Biochemist: The target is a type II toxin-antitoxin system RelE/ParE family toxin from a Verrucomicrobiota bacterium: MGLEIRLTKRAEEDLNEIFNYVAQDNPDAAERFAQRLLKRTEILRTFPNAGRTFRKRERIRRLVEGPILILYTVHLQARQVEIRRFWHGARGTPKGDDI

The starting antibody Fv, numbered sequentially along each chain, is: VH: QVQLVQSGAEVKKPGSSVKVSCKASGGTSDNYIFGWVRQAPGQGLEWVGSVNATYDRINYARKFQGRVTITADKSSNIAYMELTSLRFEDTAVYYCARGSRLNDGSVLSQFIYTMDVWGQGTTVTVSS VL: QSALTQPPSASGSPGQSVTISCTGTYNDVGGKNYISWYQQHAGKVPKLMIFEVNKRPSGVPDRFSGSKSGNTASLTVSGLQAEDEADYYCSSGRLLRTDSVFGGGTKLTVL

This is the structural model for those sequences.
Amino acid sequence: MGLEIRLTKRAEEDLNEIFNYVAQDNPDAAERFAQRLLKRTEILRTFPNAGRTFRKRERIRRLVEGPILILYTVHLQARQVEIRRFWHGARGTPKGDDI
Amino acid sequence: QVQLVQSGAEVKKPGSSVKVSCKASGGTSDNYIFGWVRQAPGQGLEWVGSVNATYDRINYARKFQGRVTITADKSSNIAYMELTSLRFEDTAVYYCARGSRLNDGSVLSQFIYTMDVWGQGTTVTVSS
Amino acid sequence: QSALTQPPSASGSPGQSVTISCTGTYNDVGGKNYISWYQQHAGKVPKLMIFEVNKRPSGVPDRFSGSKSGNTASLTVSGLQAEDEADYYCSSGRLLRTDSVFGGGTKLTVL
């Protein structure tokens, strides 16, 4: 039985912002990219530690999909993986306030 | 047993604006996605836009961007669609529909909705 | 100019089966399972008949069925009855899209 994947409100807003940015030029590509980002998270149901440790103290891990960092935390007692951010790498390294 | 009741028919001149309301009653869902679809006489269904009032997420069909504003008041369960700079070809029946998110176990499905309940439609006629 | 292509008309006799097609891209049809079908009688509001390719809402008779193969979704109406005469629209569920998602519609005539 796999873990539940939940997106924070901030992560949903990030996804919407990424979609709208790409959709200005190519709505079909924006749709495909958004689907790819969401599908990328599915491995975490079975392998929650698949992402590299990003911030050990805060227990934040990351996956990479193209230019996007997928920042998440694992909550084993709740049987959940919480997707906290979809962060574009061109913005530099996310800081504590950004996660 | 959700019901959607829309405001009444409107006759407008070219260049003016129209604002259509859609009140939801009944039901127990806290998923407040309202879709707007229009149908010109003798034509098919055309998506105009939608609002997810929970996240204040609004999407417009590209054809209408710049002329349409869609809002929702979560406290009253009323959604609005305003179309400005009206043209003769905007003559249509404007439907609101409630969107329910799917859940097939995948993350992707949580961002897909279907229009399972439809309002009675509001006829907007643009004539000089 | 719809992203989803339907035949403009279809017909059948009472008791027969009729299949209405809806063809699109991999992004809209082949690569996901979020196809819906809406019925609209003349002068009436649309009604959801099929969602998620092949699921029926409560109250929709089981003679309405859906399927998908490749980039084509299909609505099949078996045991055709006079009241099935209506316009039928397919729709693709899209993430965060800003474009129309309906097919052009098919007028089903019961002979």

Structural biologist: All the structures and outcomes here are computed predictions, not experimental measurements.

Biochemist: VL L95 lies against target E31, A34, Q35 and L38, with a backbone hydrogen bond to E31. If VL L95Y were the only difference, would binding remain the same?

Structural biologist: No, it is predicted to decrease. Tyrosine keeps E31 and Q35 but loses A34 and L38, perhaps because its ring fits poorly. The starting design remains our template, the best so far.

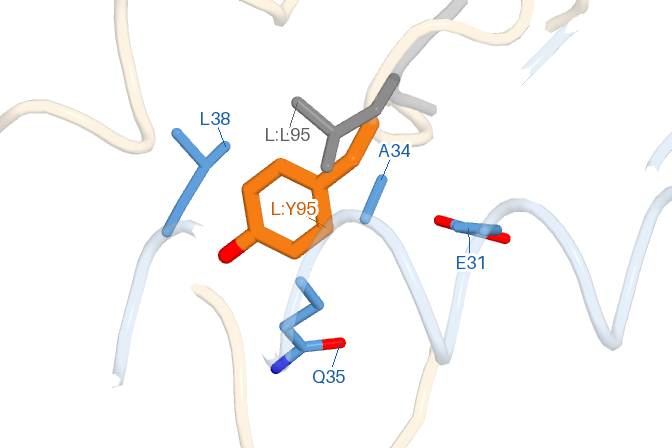
VL L95Y beside target E31, A34, Q35 and L38, with the old side chain gray, the new one orange and target residues blue. Each close-up shows one of several predicted models, with close polar atoms joined by dashes; the text counts only contacts that most of the models share.

Biochemist: Neither VL V29 nor VL S100 steadily contacts the target. Is VL V29D+S100A tolerated without loss of affinity?

Structural biologist: Yes, and predicted affinity even improves greatly, making this the template. VL D29 only grazes target Q35 and K39, and VL A100 has no stable contact. VH Y55 and R57 gain hydrogen bonds to target N20, while contacts with target E12 and E31 disappear elsewhere. That rearrangement may help, but neither mutation can be credited alone.

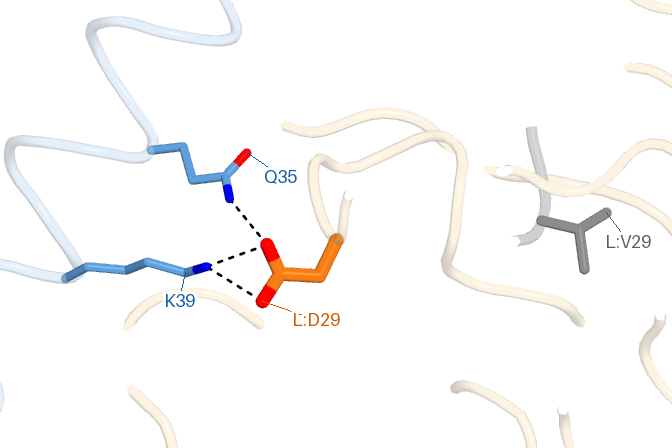
VL V29D near target Q35 and K39, with the old binder overlaid on the new pose.

Biochemist: VL L95 retains its contacts, and VL R97 meets target F19 and P27 and forms salt bridges with D28 and E31. Is VL L95F+R97K worse at binding than the template?

Structural biologist: Yes, it is predicted to be far worse. No reliable pose emerges, so there are no new contacts to interpret.

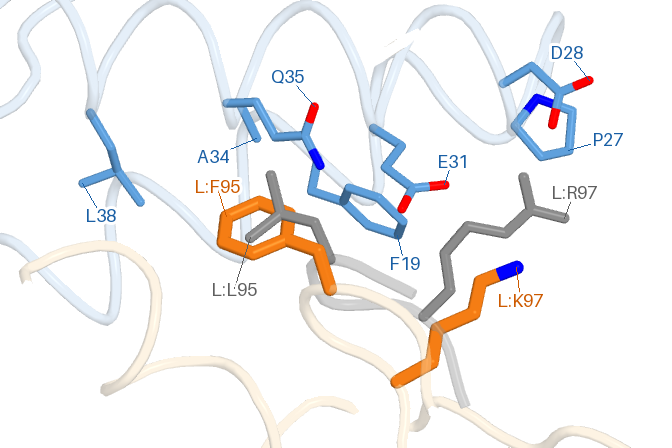
VL L95F+R97K with target F19, D28, E31, Q35 and L38.

Biochemist: With just VL L95F, replacing the leucine against target E31, A34, Q35 and L38, would binding get stronger?

Structural biologist: No, modelled binding weakens instead. Phenylalanine touches the same residues but loses the backbone hydrogen bond, so leucine's shape may fit better. The larger loss in the previous candidate suggests that VL R97K adds harm.

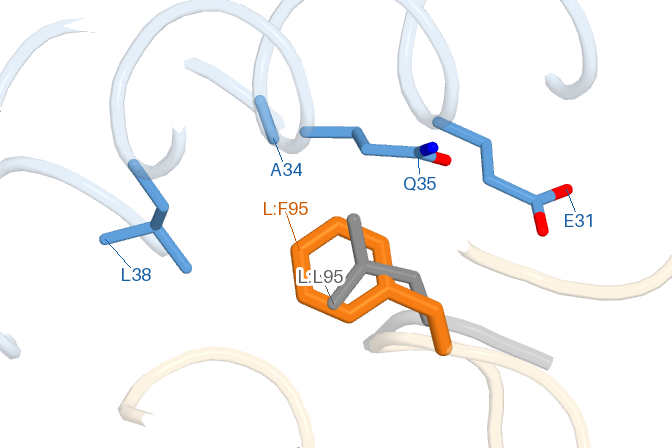
VL L95F among target E31, A34, Q35 and L38.

Biochemist: VL D29 brushes target Q35 and K39, and VL L96 rests on target L15 and F19. Would VL D29V+L96G leave binding the same?

Structural biologist: No, predicted binding drops sharply, with no dependable pose. Glycine probably sacrifices hydrophobic packing and loosens CDR-L3, though removing the aspartate may also matter.

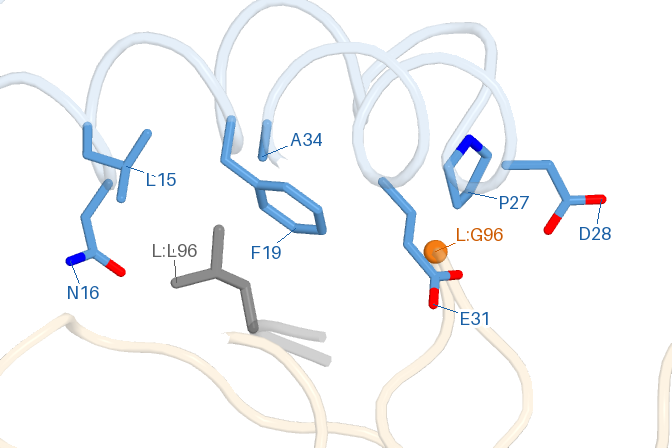
VL L96G overlaid on the earlier design's pose, near target L15, N16 and F19.

Biochemist: VH G99, in CDR-H3, has no consistent target contact. Is VH G99Y tolerated?

Structural biologist: Yes, and computed affinity improves, so this becomes the template. The tyrosine has no consistent contact either. VH L108 gains packing against target L38, but the contacts don't clearly explain the improvement.

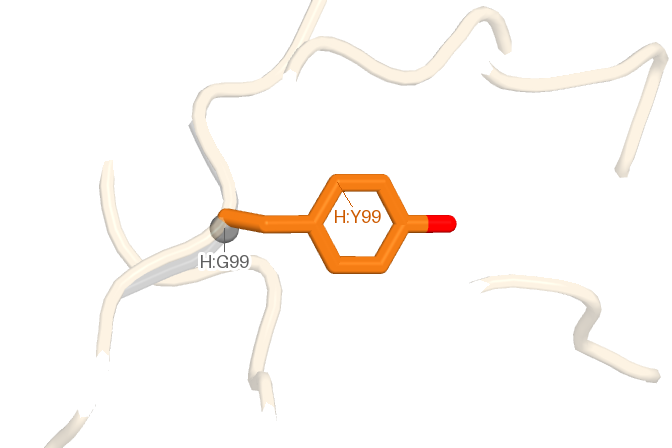
VH G99Y, with no target residue near enough to draw.

Biochemist: VH Y55 touches target E13, N16 and N20, VL G30 has no stable partner, and VL R97 bridges to target D28 and E31. Is VH Y55L + VL G30E+R97N worse than the template?

Structural biologist: Yes, far worse in the prediction. VH L55 keeps only target N16, VL E30 skims target Q35, and VL N97 disengages. Losing arginine's charge pairing and packing is a plausible cause, though it isn't isolated.

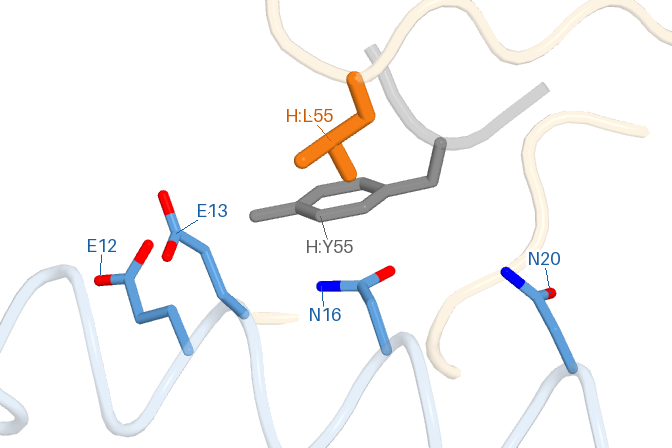
VH Y55L beside target E12, E13, N16 and N20.

Biochemist: VH N31 lacks a steady contact, VH L108 lies against target Q35, L38 and K39, and VH Q110 just reaches target I5. Would VH N31Y+L108E+Q110Y strengthen binding?

Structural biologist: Yes, it is expected to, and this candidate becomes the template. VH Y31 hydrogen-bonds to target E12, while VH E108 only grazes target L38. VH Y110 settles against target R6, L7 and E12 and hydrogen-bonds to L7's backbone. The tyrosines may outweigh the lost leucine packing, but the three mutations come together.

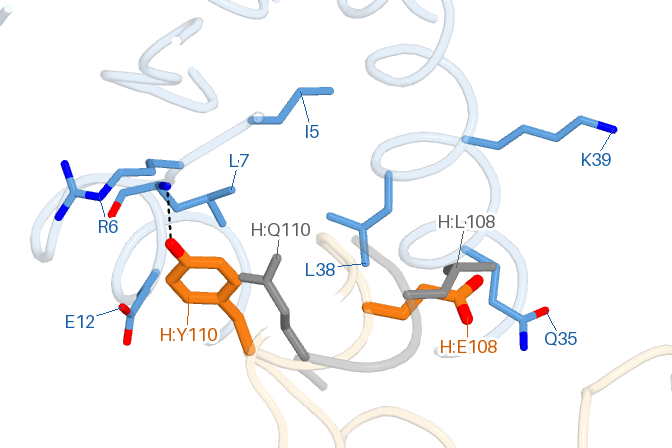
VH L108E+Q110Y with target R6, L7, E12, Q35, L38 and K39.

Biochemist: VL L95 now touches target A34, Q35 and L38 without the E31 bond. Would binding stay the same with VL L95Y on this template?

Structural biologist: No, it is predicted to fall steeply. Tyrosine again loses A34, and VH Y31 and Y55 lose their hydrogen bonds to the target. Both aromatic replacements seem too bulky for this spot on the helix.

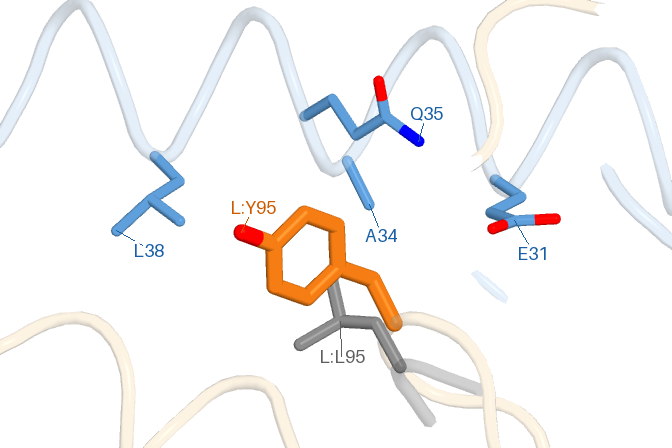
VL L95Y next to target E31, A34, Q35 and L38.

Biochemist: VL D29 now touches target D28, sits near the like charges of D28 and E31, and makes a backbone hydrogen bond to target R32. Is VL D29H tolerated?

Structural biologist: Yes, with predicted affinity about unchanged, so the template stays. Histidine keeps the packing and the bond without the like-charge pairing. A negative charge seems unnecessary here.

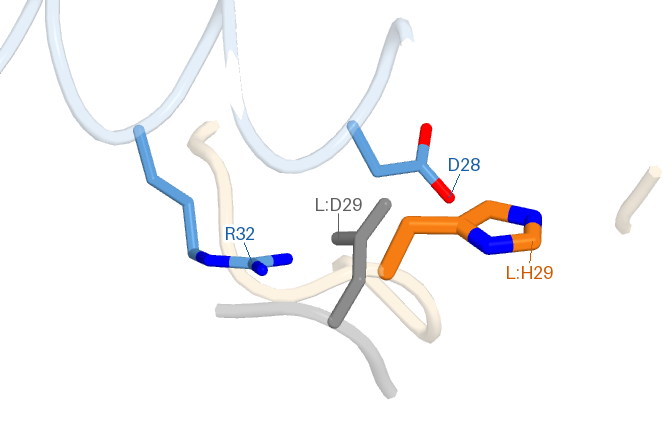
VL D29H beside target D28 and R32.

Biochemist: VH Y55 rests on target E13 and N16, with a backbone hydrogen bond to N20. Does VH Y55F bind worse?

Structural biologist: No, they're predicted to be comparable, and the template keeps tyrosine. Phenylalanine preserves those contacts, suggesting that the hydroxyl is dispensable.

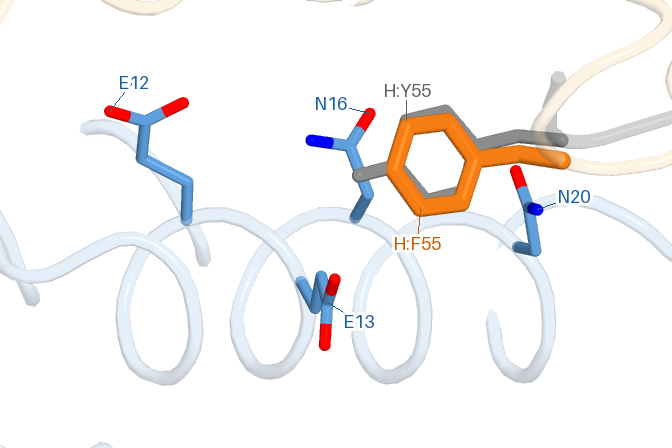
VH Y55F with target E12, E13, N16 and N20.

Biochemist: VH Y110 covers target R6, L7 and E12 and bonds to L7's backbone. Would VH Y110D make binding stronger?

Structural biologist: No, modelled binding weakens. Aspartate holds no steady contact, probably because it is too short to replace tyrosine and carries the same charge as target E12.

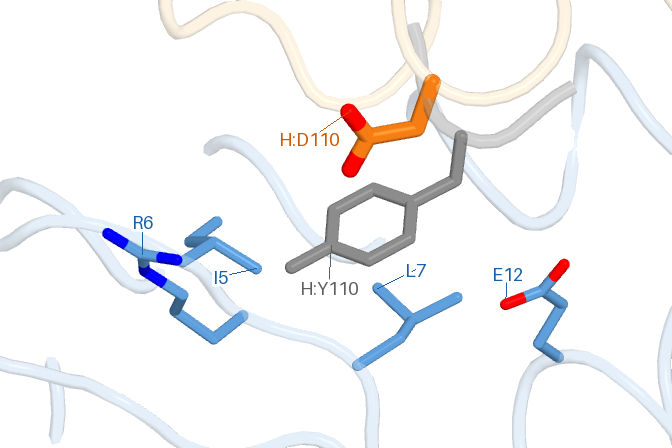
VH Y110D near target I5, R6, L7 and E12.

Biochemist: VH Y31 hydrogen-bonds to target E12, VL G31 skims target E31 and Q35, and VL L96 lies against target N16 and F19. With VH Y31K + VL G31S+L96R, would binding remain the same?

Structural biologist: No, a large decrease is predicted, and the pose moves. VH K31 has no stable contact, VL S31 still only skims the target, and VL R96 meets target F19 and A34. The lost hydrogen bond and a charge on that hydrophobic patch may both contribute, but their effects can't be separated.

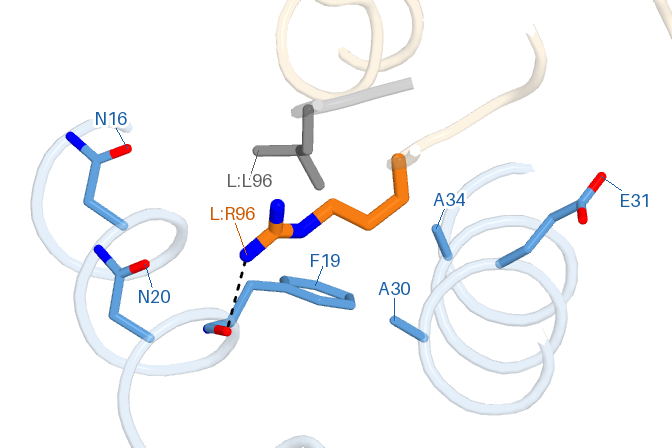
VL L96R among target N16, F19, N20, E31 and A34.

Biochemist: VH Y110 still lies along target R6, L7 and E12, bonded to L7's backbone. Is VH Y110F tolerated without loss of affinity?

Structural biologist: No, computed affinity drops greatly. Phenylalanine touches only target E12. Both replacements at this position lose the bond to target L7, so the hydroxyl may anchor the ring against that strand. The contacts don't explain why phenylalanine fares worse than aspartate.

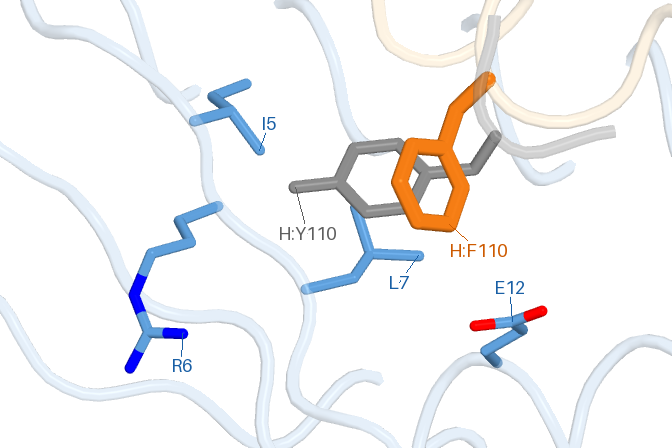
VH Y110F near target I5, R6, L7 and E12.

Biochemist: VH V107 sits against target I5, L7 and L38, and VL G31 brushes target E31 and Q35. Is VH V107I + VL G31K worse at binding than the template?

Structural biologist: Yes, it is expected to be far worse. VH I107 adds contacts with target T41 and F86, while VL K31 rests on target Q35, close to the positive R32. VH Y31 and Y55 lose their hydrogen bonds. Charge repulsion or isoleucine's extra bulk could be responsible.

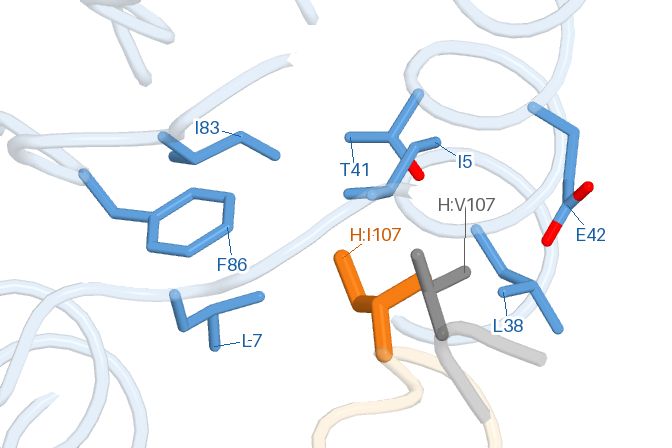
VH V107I with target I5, L7, L38, T41 and F86.

Biochemist: Which design is best overall?

Structural biologist: The one carrying VH N31Y+G99Y+L108E+Q110Y and VL V29D+S100A. It is predicted to bind far better than the start, with a confidently modelled interface. Its sequence is: VH: QVQLVQSGAEVKKPGSSVKVSCKASGGTSDYYIFGWVRQAPGQGLEWVGSVNATYDRINYARKFQGRVTITADKSSNIAYMELTSLRFEDTAVYYCARYSRLNDGSVESYFIYTMDVWGQGTTVTVSS VL: QSALTQPPSASGSPGQSVTISCTGTYNDDGGKNYISWYQQHAGKVPKLMIFEVNKRPSGVPDRFSGSKSGNTASLTVSGLQAEDEADYYCSSGRLLRTDAVFGGGTKLTVL

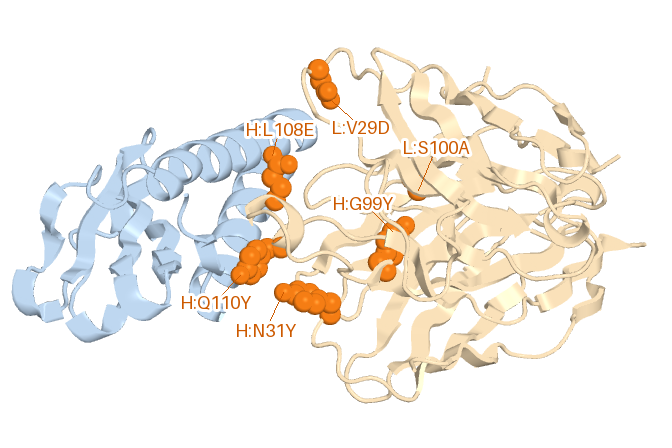
The final complex, with the target pale blue, the binder pale orange and side chains that differ from the start as orange spheres.

Biochemist: What does this target want from a binder?

Structural biologist: The predictions favor tyrosine at VH 110, where it can both pack and hydrogen-bond to the strand at target L7, and leucine at VL 95, against target A34, Q35 and L38. The best model also has hydrophobic VH V107 and F111 over target L7 and L38, VL L96 on target F19, and VL R97 paired with target D28 and E31, though none of these is mutated alone. Around them, VH Y31 and R101 engage target E12, and VH R57 bonds to target N16 and N20. VH 55 accepts tyrosine or phenylalanine, and VL 29 aspartate or histidine.

The predictions argue against phenylalanine or tyrosine at VL 95 and against phenylalanine or aspartate at VH 110. Less certainly, since those mutations come in combinations, they disfavor glycine or arginine at VL 96, replacing VL R97, and placing a lysine near target R32.